# Mutating a nanobody against a PaaX-like repressor

Our target was a bacterial protein annotated as a transcriptional repressor with a PaaX-like central Cas2-like domain. The site in question brought together helices, strands and loops, with hydrophobic side chains lying among charged ones.

Target sequence: MKYSRLTYEVLKLLIEGTFQFATEIIEAGYLANKSQDFRERYELFKSYNPKTIKHRINEMTKLGLLEQIEDEYLLTKRGKLLYQKMDAFFLDLPKNIPWDGRFDILIFDIPQFRARERDFLRNILKRAGFLAFQKSVYVYPHATESEISKILDLFPDKQLVLLKRVISPQIAKSLIYRFKKNKTIK

Starting nanobody: QVQLVESGGGLVQAGGSLRLSCTASGRISDIETIAWFRQAPGKERDRVSAINWNLGITWYHDSVKGRFTISRDNAKNTVYLQMNSLKPEDTAVYYCAATDRVGGYRAKLYQYWGQGTQVTVSS

Structure prediction before any mutation:
């Protein structure tokens, strides 16, 4: 399943509450076209023109992700849930790790009748750069500043277990090779 | 009902630092956003900084960015505003405010308010 970066960036901007009105959001996008400093502060305005932003906000409101209270746009409960899923989906994990030999090992047990949730988790892990060790076991080199907790927070029912362990070099040699080749570890 | 109590205001010389605290009590599970507002004499309340309690997203007004830091301690139900490199222009009554909405810029969207704490920055 693909998540729209535009939708994610709109949700982030509105959570901050800097802009209250559709006209102000459009004006901010217009100012971002005239000011590099302003444009660089907000990914939304860096990547998307004001008409595209306005159209997406209107669609998100019709879909019940946003509500308009007077002249401000705010997230609904559905919008908040979507943001949390997208925040995990767009997670960037550390690269070029001065690696200590340990892995973050994520193990999950999600029943087949919840296959949509299981597939979503696999998509998040694959996109974030985890490698499959087994069907329900994914690994990433350990780093102290990793935000893996965003993934754990989506599944609070102990459906996920996170271990931080050395894996036997004989068993892990293919994983180590692949993580060095893709520059996740040094 | 949610109660908010601010502390940490006072008098400080320009270039100095203060840390404001806002402790929440009552039905705090309903709160999504806590913000600091400030009101200088003759002016309206302006949002200075905000933090989404559950999402952890922070915001800063341009006039304080790089000098102020908002943070939370969930165990103590407390939000902090660390104010560094204070300027006379920062002189105001600082208010802690909370809303059950995700986001919200204008003061009218905030249902709960503290009593305010005076911050005075002398030159």
């Amino acid at each position: 399943m693909k998540y729209s970066r535009l939708t994610y960036e709109v949700l982030k901007l509105l959570i901050e509450g800097t802009f209250q009105f559709a006209t102000e959001i459009i004006e901010a996008g217009y100012l971002a076209n005239k000011s590099q400093d302003f444009r660089e502060r907000y990914e939304l305005f860096k990547s998307y023109n004001p008409k595209t932003i306005k159209h997406r906000i209107n669609e998100m409101t019709k879909l019940g992700l946003l509500e308009q209270i007077e002249d401000e746009y705010l997230l609904t409960k559905r919008g908040k849930l979507l943001y949390q899923k997208m925040d995990a989906f767009f997670l960037d994990l550390p690269k070029n790790i001065p690696w200590d030999g340990r892995f973050d090992i994520l193990i999950f047990d999600i029943p087949q009748f919840r296959a949509r949730e299981r597939d979503f988790l696999r998509n998040i892990l694959k996109r974030a750069g985890f490698l499959a060790f087994q069907k329900s076991v994914y690994v990433y080199p350990h780093a102290t500043e990793s935000e893996i907790s965003k993934i754990l927070d989506l599944f609070p029912d102990k459906q996920l277990v996170l271990l931080k362990r050395v894996i036997s070099p004989q068993i892990a040699k293919s994983l180590i090779y692949r993580f060095k080749k893709n520059k996740t570890i040094k | 009902q949610v109660q908010l109590v601010e502390s940490g205001g006072g008098l400080v010389q320009a270039g100095g630092s203060l840390r404001l605290s806002c402790t929440a009590s009552g039905r705090i599970s309903d709160i999504e956003t806590i913000a600091w507002f400030r009101q200088a004499p003759g002016k309206e309340r302006d949002r200075v900084s905000a933090i989404n309690w559950n999402l952890g997203i922070t915001w800063y007004h341009d006039s304080v960015k790089g000098r102020f830091t908002i943070s939370r301690d969930n165990a103590k139900n407390t939000v902090y505003l660390q104010m560094n490199s204070l300027k006379p222009e920062d002189t105001a009554v600082y208010y802690c405010a909370a809303t059950d909405r995700v986001g919200g810029y204008r003061a009218k969207l905030y249902q709960y308010w503290g009593q305010g704490t005076q911050v005075t920055v002398s030159s």

Every structure and binding effect you will meet here was predicted by computer, and none was measured at the bench. Residues are numbered sequentially along each chain, without an antibody numbering scheme.

At the start, the binder's CDR1 reached target Lys80, its CDR2 lay against target Ile15, Tyr83 and Gln84, and its CDR3 spanned a surface including target Phe21, Glu67, Glu70 and Leu74. Each mutant was built on, and compared with, the best design so far, which I'll call the baseline.

## Gly103Asn and Gly104Pro

We began with two CDR3 glycines. Gly103 only grazed target Leu14 and Leu74, and Gly104 grazed target Glu72 and Leu74. For the Gly103Asn, Gly104Pro mutant, predicted affinity was higher than the baseline's, and both mutations were carried forward.

Asn103 hydrogen-bonded to the backbone of target Ile15, while Pro104 stayed in light contact. The new bond and a stiffer loop may both have helped, outweighing a few contacts lost elsewhere, but we cannot divide the credit.

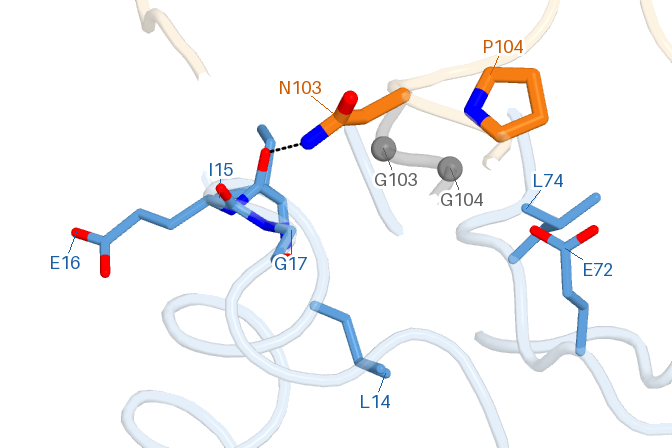
Gly103Asn and Gly104Pro near target Ile15, Glu72 and Leu74, with old side chains in gray, new ones in orange and target residues in blue. Here and below, any dashes link polar atoms that lie close in one sampled model; the discussion ignores those that don't recur across predictions.

## Asn103Thr and Leu109Glu

Asn103 held that backbone bond, and Leu109, also in CDR3, rested against target Ile69. Together, Asn103Thr and Leu109Glu appeared to impair predicted binding severely, so the baseline stood.

No reliable bound structure emerged. Threonine may have been too short to keep the bond, or glutamate unwelcome beside a hydrophobic residue and the target's own glutamates.

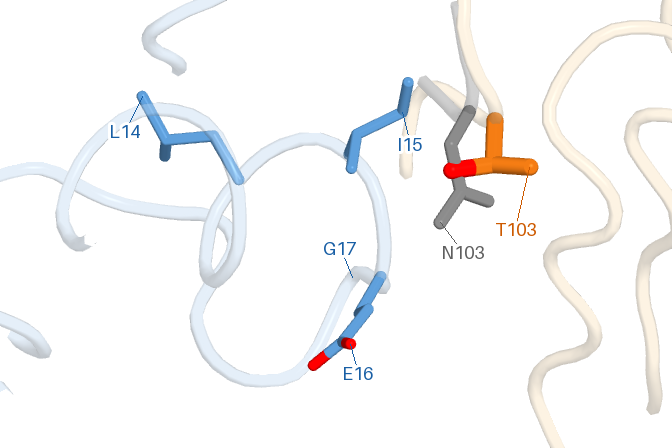
Asn103Thr overlaid on the baseline pose, near target Leu14, Ile15, Glu16 and Gly17.

## Lys108Ser

Lys108 in CDR3 formed a salt bridge with target Glu70. Shortening it, with Lys108Ser, left predicted binding about as it was, and we kept the lysine.

Serine made no lasting contact with the target. The bridge was apparently worth little, as is common when water competes for both charges.

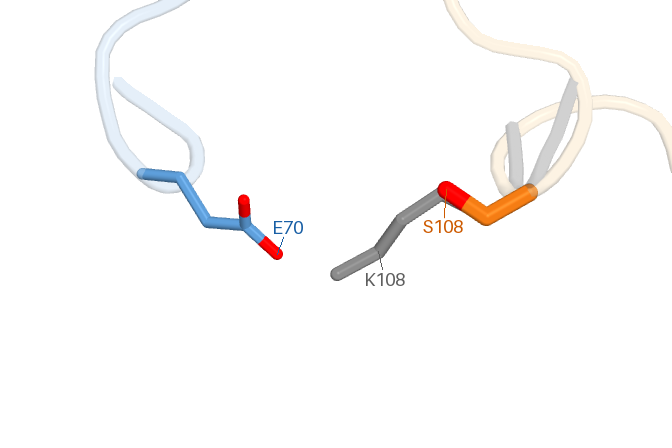
Lys108Ser beside target Glu70.

## Arg101Asn

Another CDR3 salt bridge joined Arg101 to target Glu67. Once Arg101Asn was introduced, the modelled interaction weakened sharply, and the mutation was dropped.

The mutant could not be placed on the target with confidence. Asparagine lacks arginine's charge and reach, which suggests that this bridge, unlike the previous one, served as an anchor.

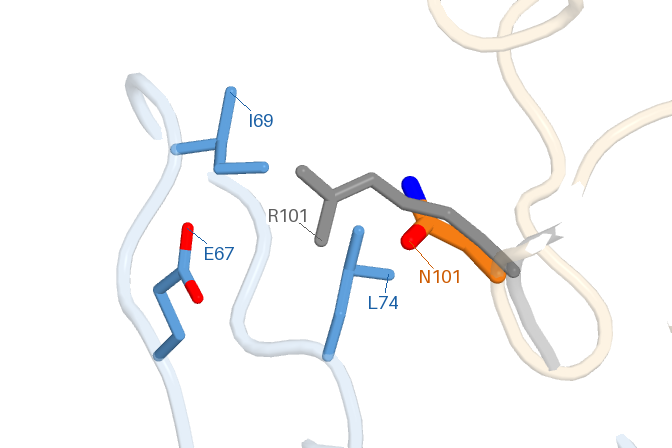
Arg101Asn near target Glu67, Ile69 and Leu74.

## Arg101Asn and Val102Met

Next, the same mutation at the Glu67 bridge was paired with Val102Met, whose valine sat against target Ile15 and Lys80. This mutant's predicted affinity was seemingly far below that of the baseline, which we retained.

Again there was no trustworthy pose. Losing the arginine had been enough to do that alone, so we learned only that methionine did not rescue it.

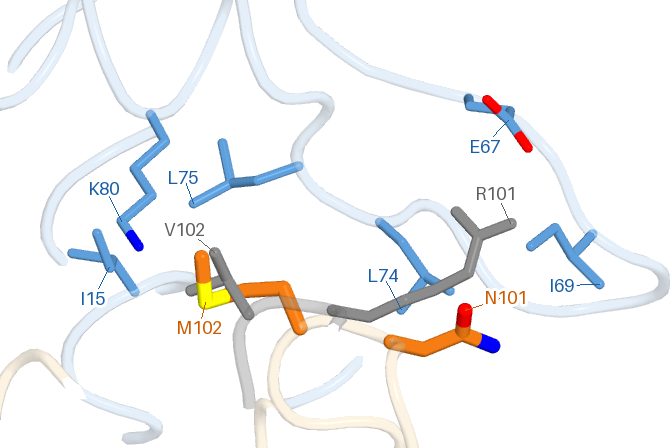
Arg101Asn and Val102Met among target Ile15, Glu67, Leu74, Leu75 and Lys80.

## Tyr105Arg

Tyr105 in CDR3 leaned on target Phe21 and made a backbone hydrogen bond with target Glu72. Of the two, the baseline and the Tyr105Arg mutant, the better predicted binder was the mutant, which became our baseline.

Arginine kept both contacts, and added a salt bridge to target Glu24 and a hydrogen bond to the backbone of target Gly17. Its long stem could apparently stand in for the ring while its charged tip found new partners.

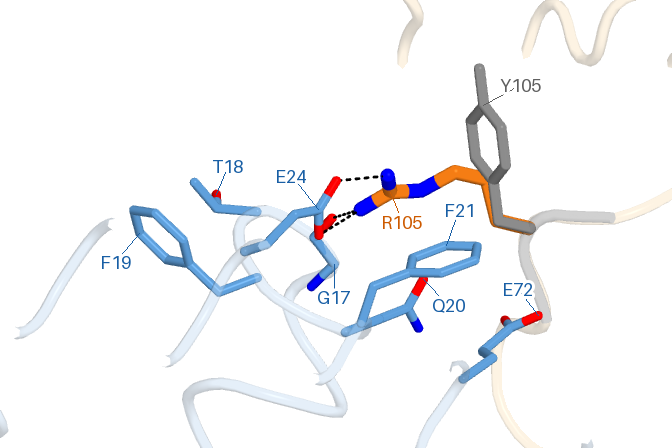
Tyr105Arg near target Gly17, Phe21, Glu24 and Glu72.

## Glu32Asp and Leu55His

Now to the other loops. Glu32 in CDR1 formed a salt bridge with target Lys80, and Leu55 in CDR2 nestled against target Ile15, Tyr83 and Gln84. With Glu32Asp and Leu55His, predicted affinity was much lower than the baseline's, and neither was kept.

Aspartate preserved the bridge, but histidine merely brushed Ile15. That points to a polar ring fitting poorly on a largely hydrophobic patch, although neither mutation was tried alone.

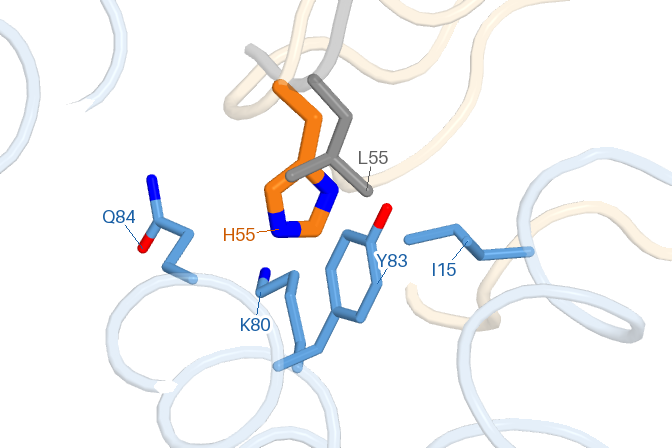
Leu55His near target Ile15, Lys80, Tyr83 and Gln84.

## Leu55Gly and Ile57Gly

Leu55 covered that patch, and its CDR2 neighbor Ile57 also touched target Ile15. Leu55Gly with Ile57Gly appeared to impair binding in the prediction, so both original residues stayed.

Gly55 just skimmed target Lys80, and Gly57 had no persistent contact. Removing the two side chains probably uncovered hydrophobic surface, and may have loosened the loop.

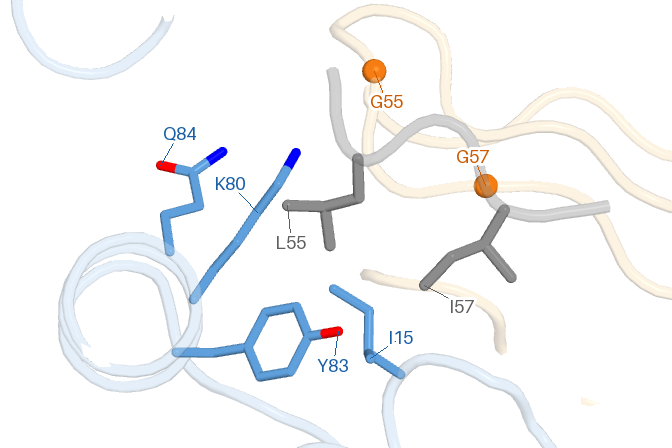
Leu55Gly and Ile57Gly near target Ile15, Lys80, Tyr83 and Gln84.

## Asn103Lys

Back in CDR3, Asn103 now had its bond to the target's Ile15 backbone and a backbone hydrogen bond with target Gln20. Putting in a positive charge, with Asn103Lys, greatly weakened predicted binding, and the baseline remained.

No dependable complex was obtained. A long, charged side chain may not fit so close to the target's main chain.

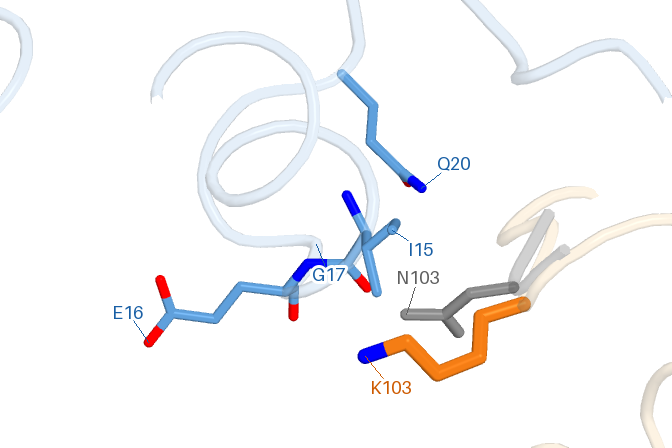
Asn103Lys overlaid on the baseline pose, near target Ile15, Glu16, Gly17 and Gln20.

## Asn103Arg

The same asparagine, bonded to target Ile15 and Gln20, was then replaced by arginine. Once Asn103Arg was in place, the computed interaction weakened drastically, and asparagine was retained.

The pose was again uncertain. Arginine has hydrogen-bond donors to spare, so size or charge was the likelier obstacle, especially as the starting glycine had been tolerated.

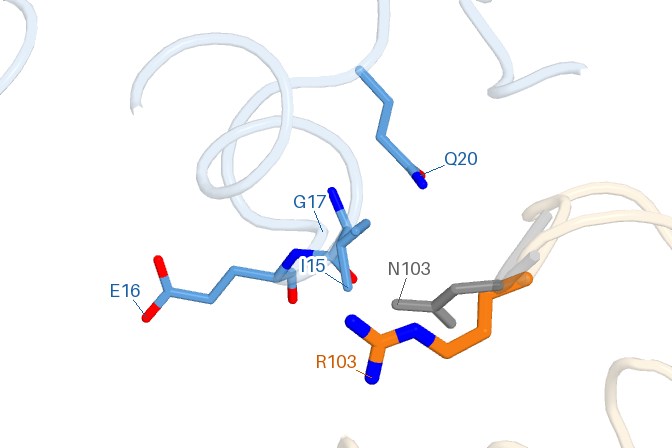
Asn103Arg overlaid on the baseline pose, near target Ile15, Glu16, Gly17 and Gln20.

## Trp59Phe and Pro104Glu

Trp59 in CDR2 lay against target Gly17, while Pro104 lightly touched target Glu72 and Leu74. The Trp59Phe, Pro104Glu mutant seemed to have far lower predicted affinity than the baseline, and we set it aside.

It yielded no convincing pose. Glutamate might have repelled Glu72 or relaxed the loop, and the smaller ring might have lost touch with Gly17; we could not separate these effects.

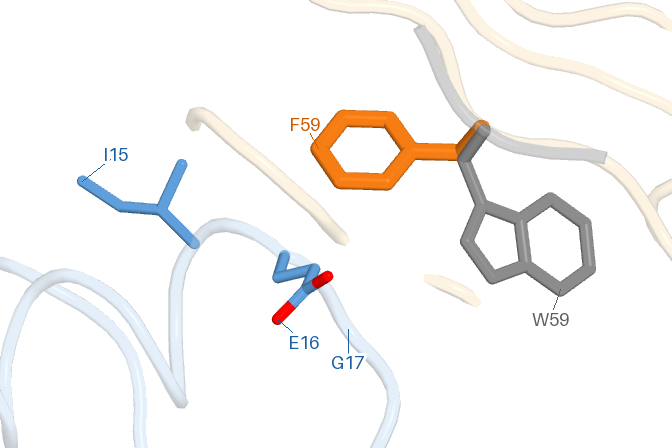
Trp59Phe overlaid on the baseline pose, near target Ile15, Glu16 and Gly17.

## Arg105Trp

Recall that Arg105 engaged target Gly17, Phe21, Glu24 and Glu72. Between the baseline and the Arg105Trp mutant, the stronger predicted binder was the baseline, so arginine stayed.

Tryptophan kept the Phe21 and Glu72 contacts but lost those to Glu24 and Gly17, and binder Leu55 and Val102 lost some packing. A larger ring apparently could not replace the charged tip.

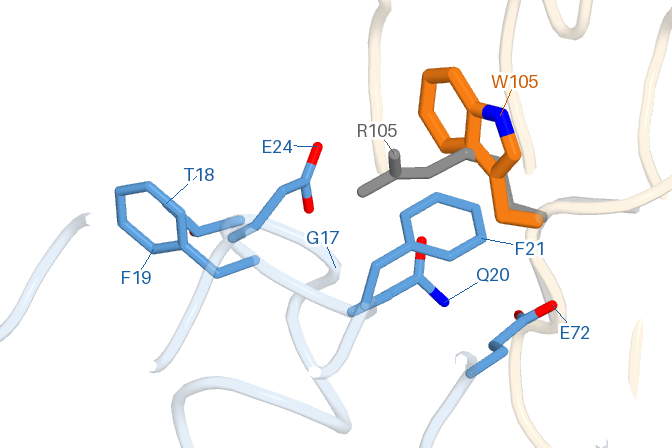
Arg105Trp near target Gly17, Phe21, Glu24 and Glu72.

## Arg105His and Leu109Tyr

That arginine, with the same partners, was next changed along with Leu109, which touched target Ile69. For Arg105His with Leu109Tyr, predicted affinity was lower than the baseline's, and we kept neither.

Tyr109 reached target Leu74 as well as Ile69, but histidine, like tryptophan, missed Glu24 and Gly17. Those losses were the probable cause, though the tyrosine's own effect remained unknown.

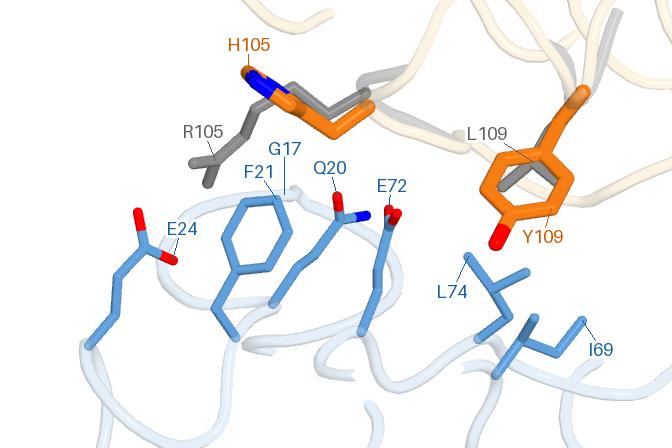
Arg105His and Leu109Tyr near target Gly17, Phe21, Glu24, Ile69 and Leu74.

## Asn52Ile and Asn54Asp

In CDR2, Asn52 had no consistent target contact, and Asn54 only grazed target Lys80. Asn52Ile with Asn54Asp appeared to improve predicted binding, and this mutant became the baseline.

Ile52 settled against target Ile15, which binder Leu55 no longer touched, and Asp54 formed a salt bridge with Lys80. Binder Ile57, Arg101 and Val102 also gained packing. Each new side chain suited its partner, hydrophobe to hydrophobe and acid to base, so either or both may have helped.

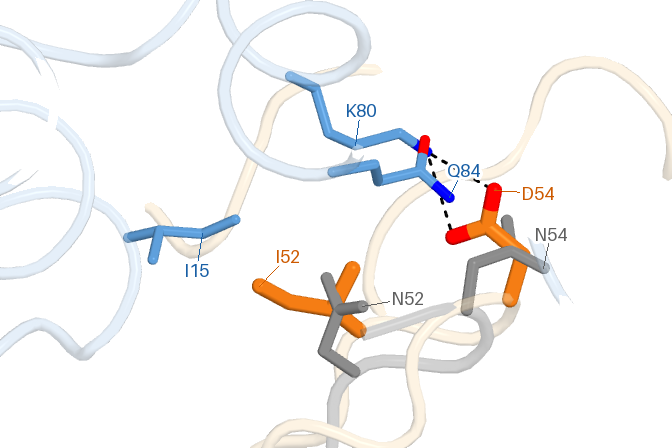
Asn52Ile and Asn54Asp near target Ile15, Lys80 and Gln84.

## Pro104Leu

By now, Pro104 in CDR3 sat against target Leu74. A bulkier hydrophobe there, Pro104Leu, greatly weakened predicted binding, and proline was kept.

Leucine still touched Leu74, and binder Glu32 gained a salt bridge to target Lys77. But binder Arg101, Val102 and Arg105 lost their contacts with target Leu74, Ile15 and Gly17, respectively. Extra bulk or the loss of proline's constraint probably shifted the loop.

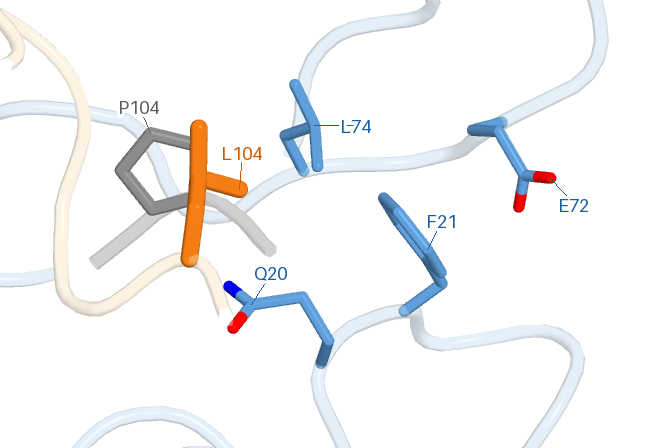
Pro104Leu near target Gln20, Phe21, Glu72 and Leu74.

## What this target wants from a binder

The best design carried Asn52Ile, Asn54Asp, Gly103Asn, Gly104Pro and Tyr105Arg. It was predicted to bind far better than the starting nanobody, with a confidently modelled interface.

Final nanobody: QVQLVESGGGLVQAGGSLRLSCTASGRISDIETIAWFRQAPGKERDRVSAIIWDLGITWYHDSVKGRFTISRDNAKNTVYLQMNSLKPEDTAVYYCAATDRVNPRRAKLYQYWGQGTQVTVSS

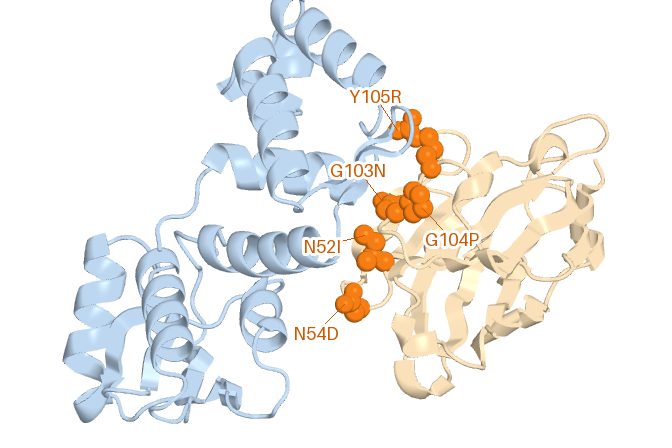
The final complex, with the target in pale blue, the binder in pale orange and side chains that differ from the start as orange spheres.

In the binder's CDR3, the predictions favored arginine at 101 and 105, reaching target Glu67 and Glu24. Between them, they favored a compact asparagine at 103 to bond with the target's backbone, and proline at 104, probably to hold the loop's shape. The bridge from binder Lys108 to target Glu70 looked dispensable.

In the other loops, they favored aliphatic side chains at binder positions 52, 55 and 57, covering target Ile15 and Tyr83, and acids at 32 and 54, facing target Lys80. That evidence came from paired mutations, so it says less about any one position.

The predictions argued against shortening and neutralizing Arg101, putting long cations at 103, leucine at 104 or rings at 105, and stripping the hydrophobic side chains from CDR2.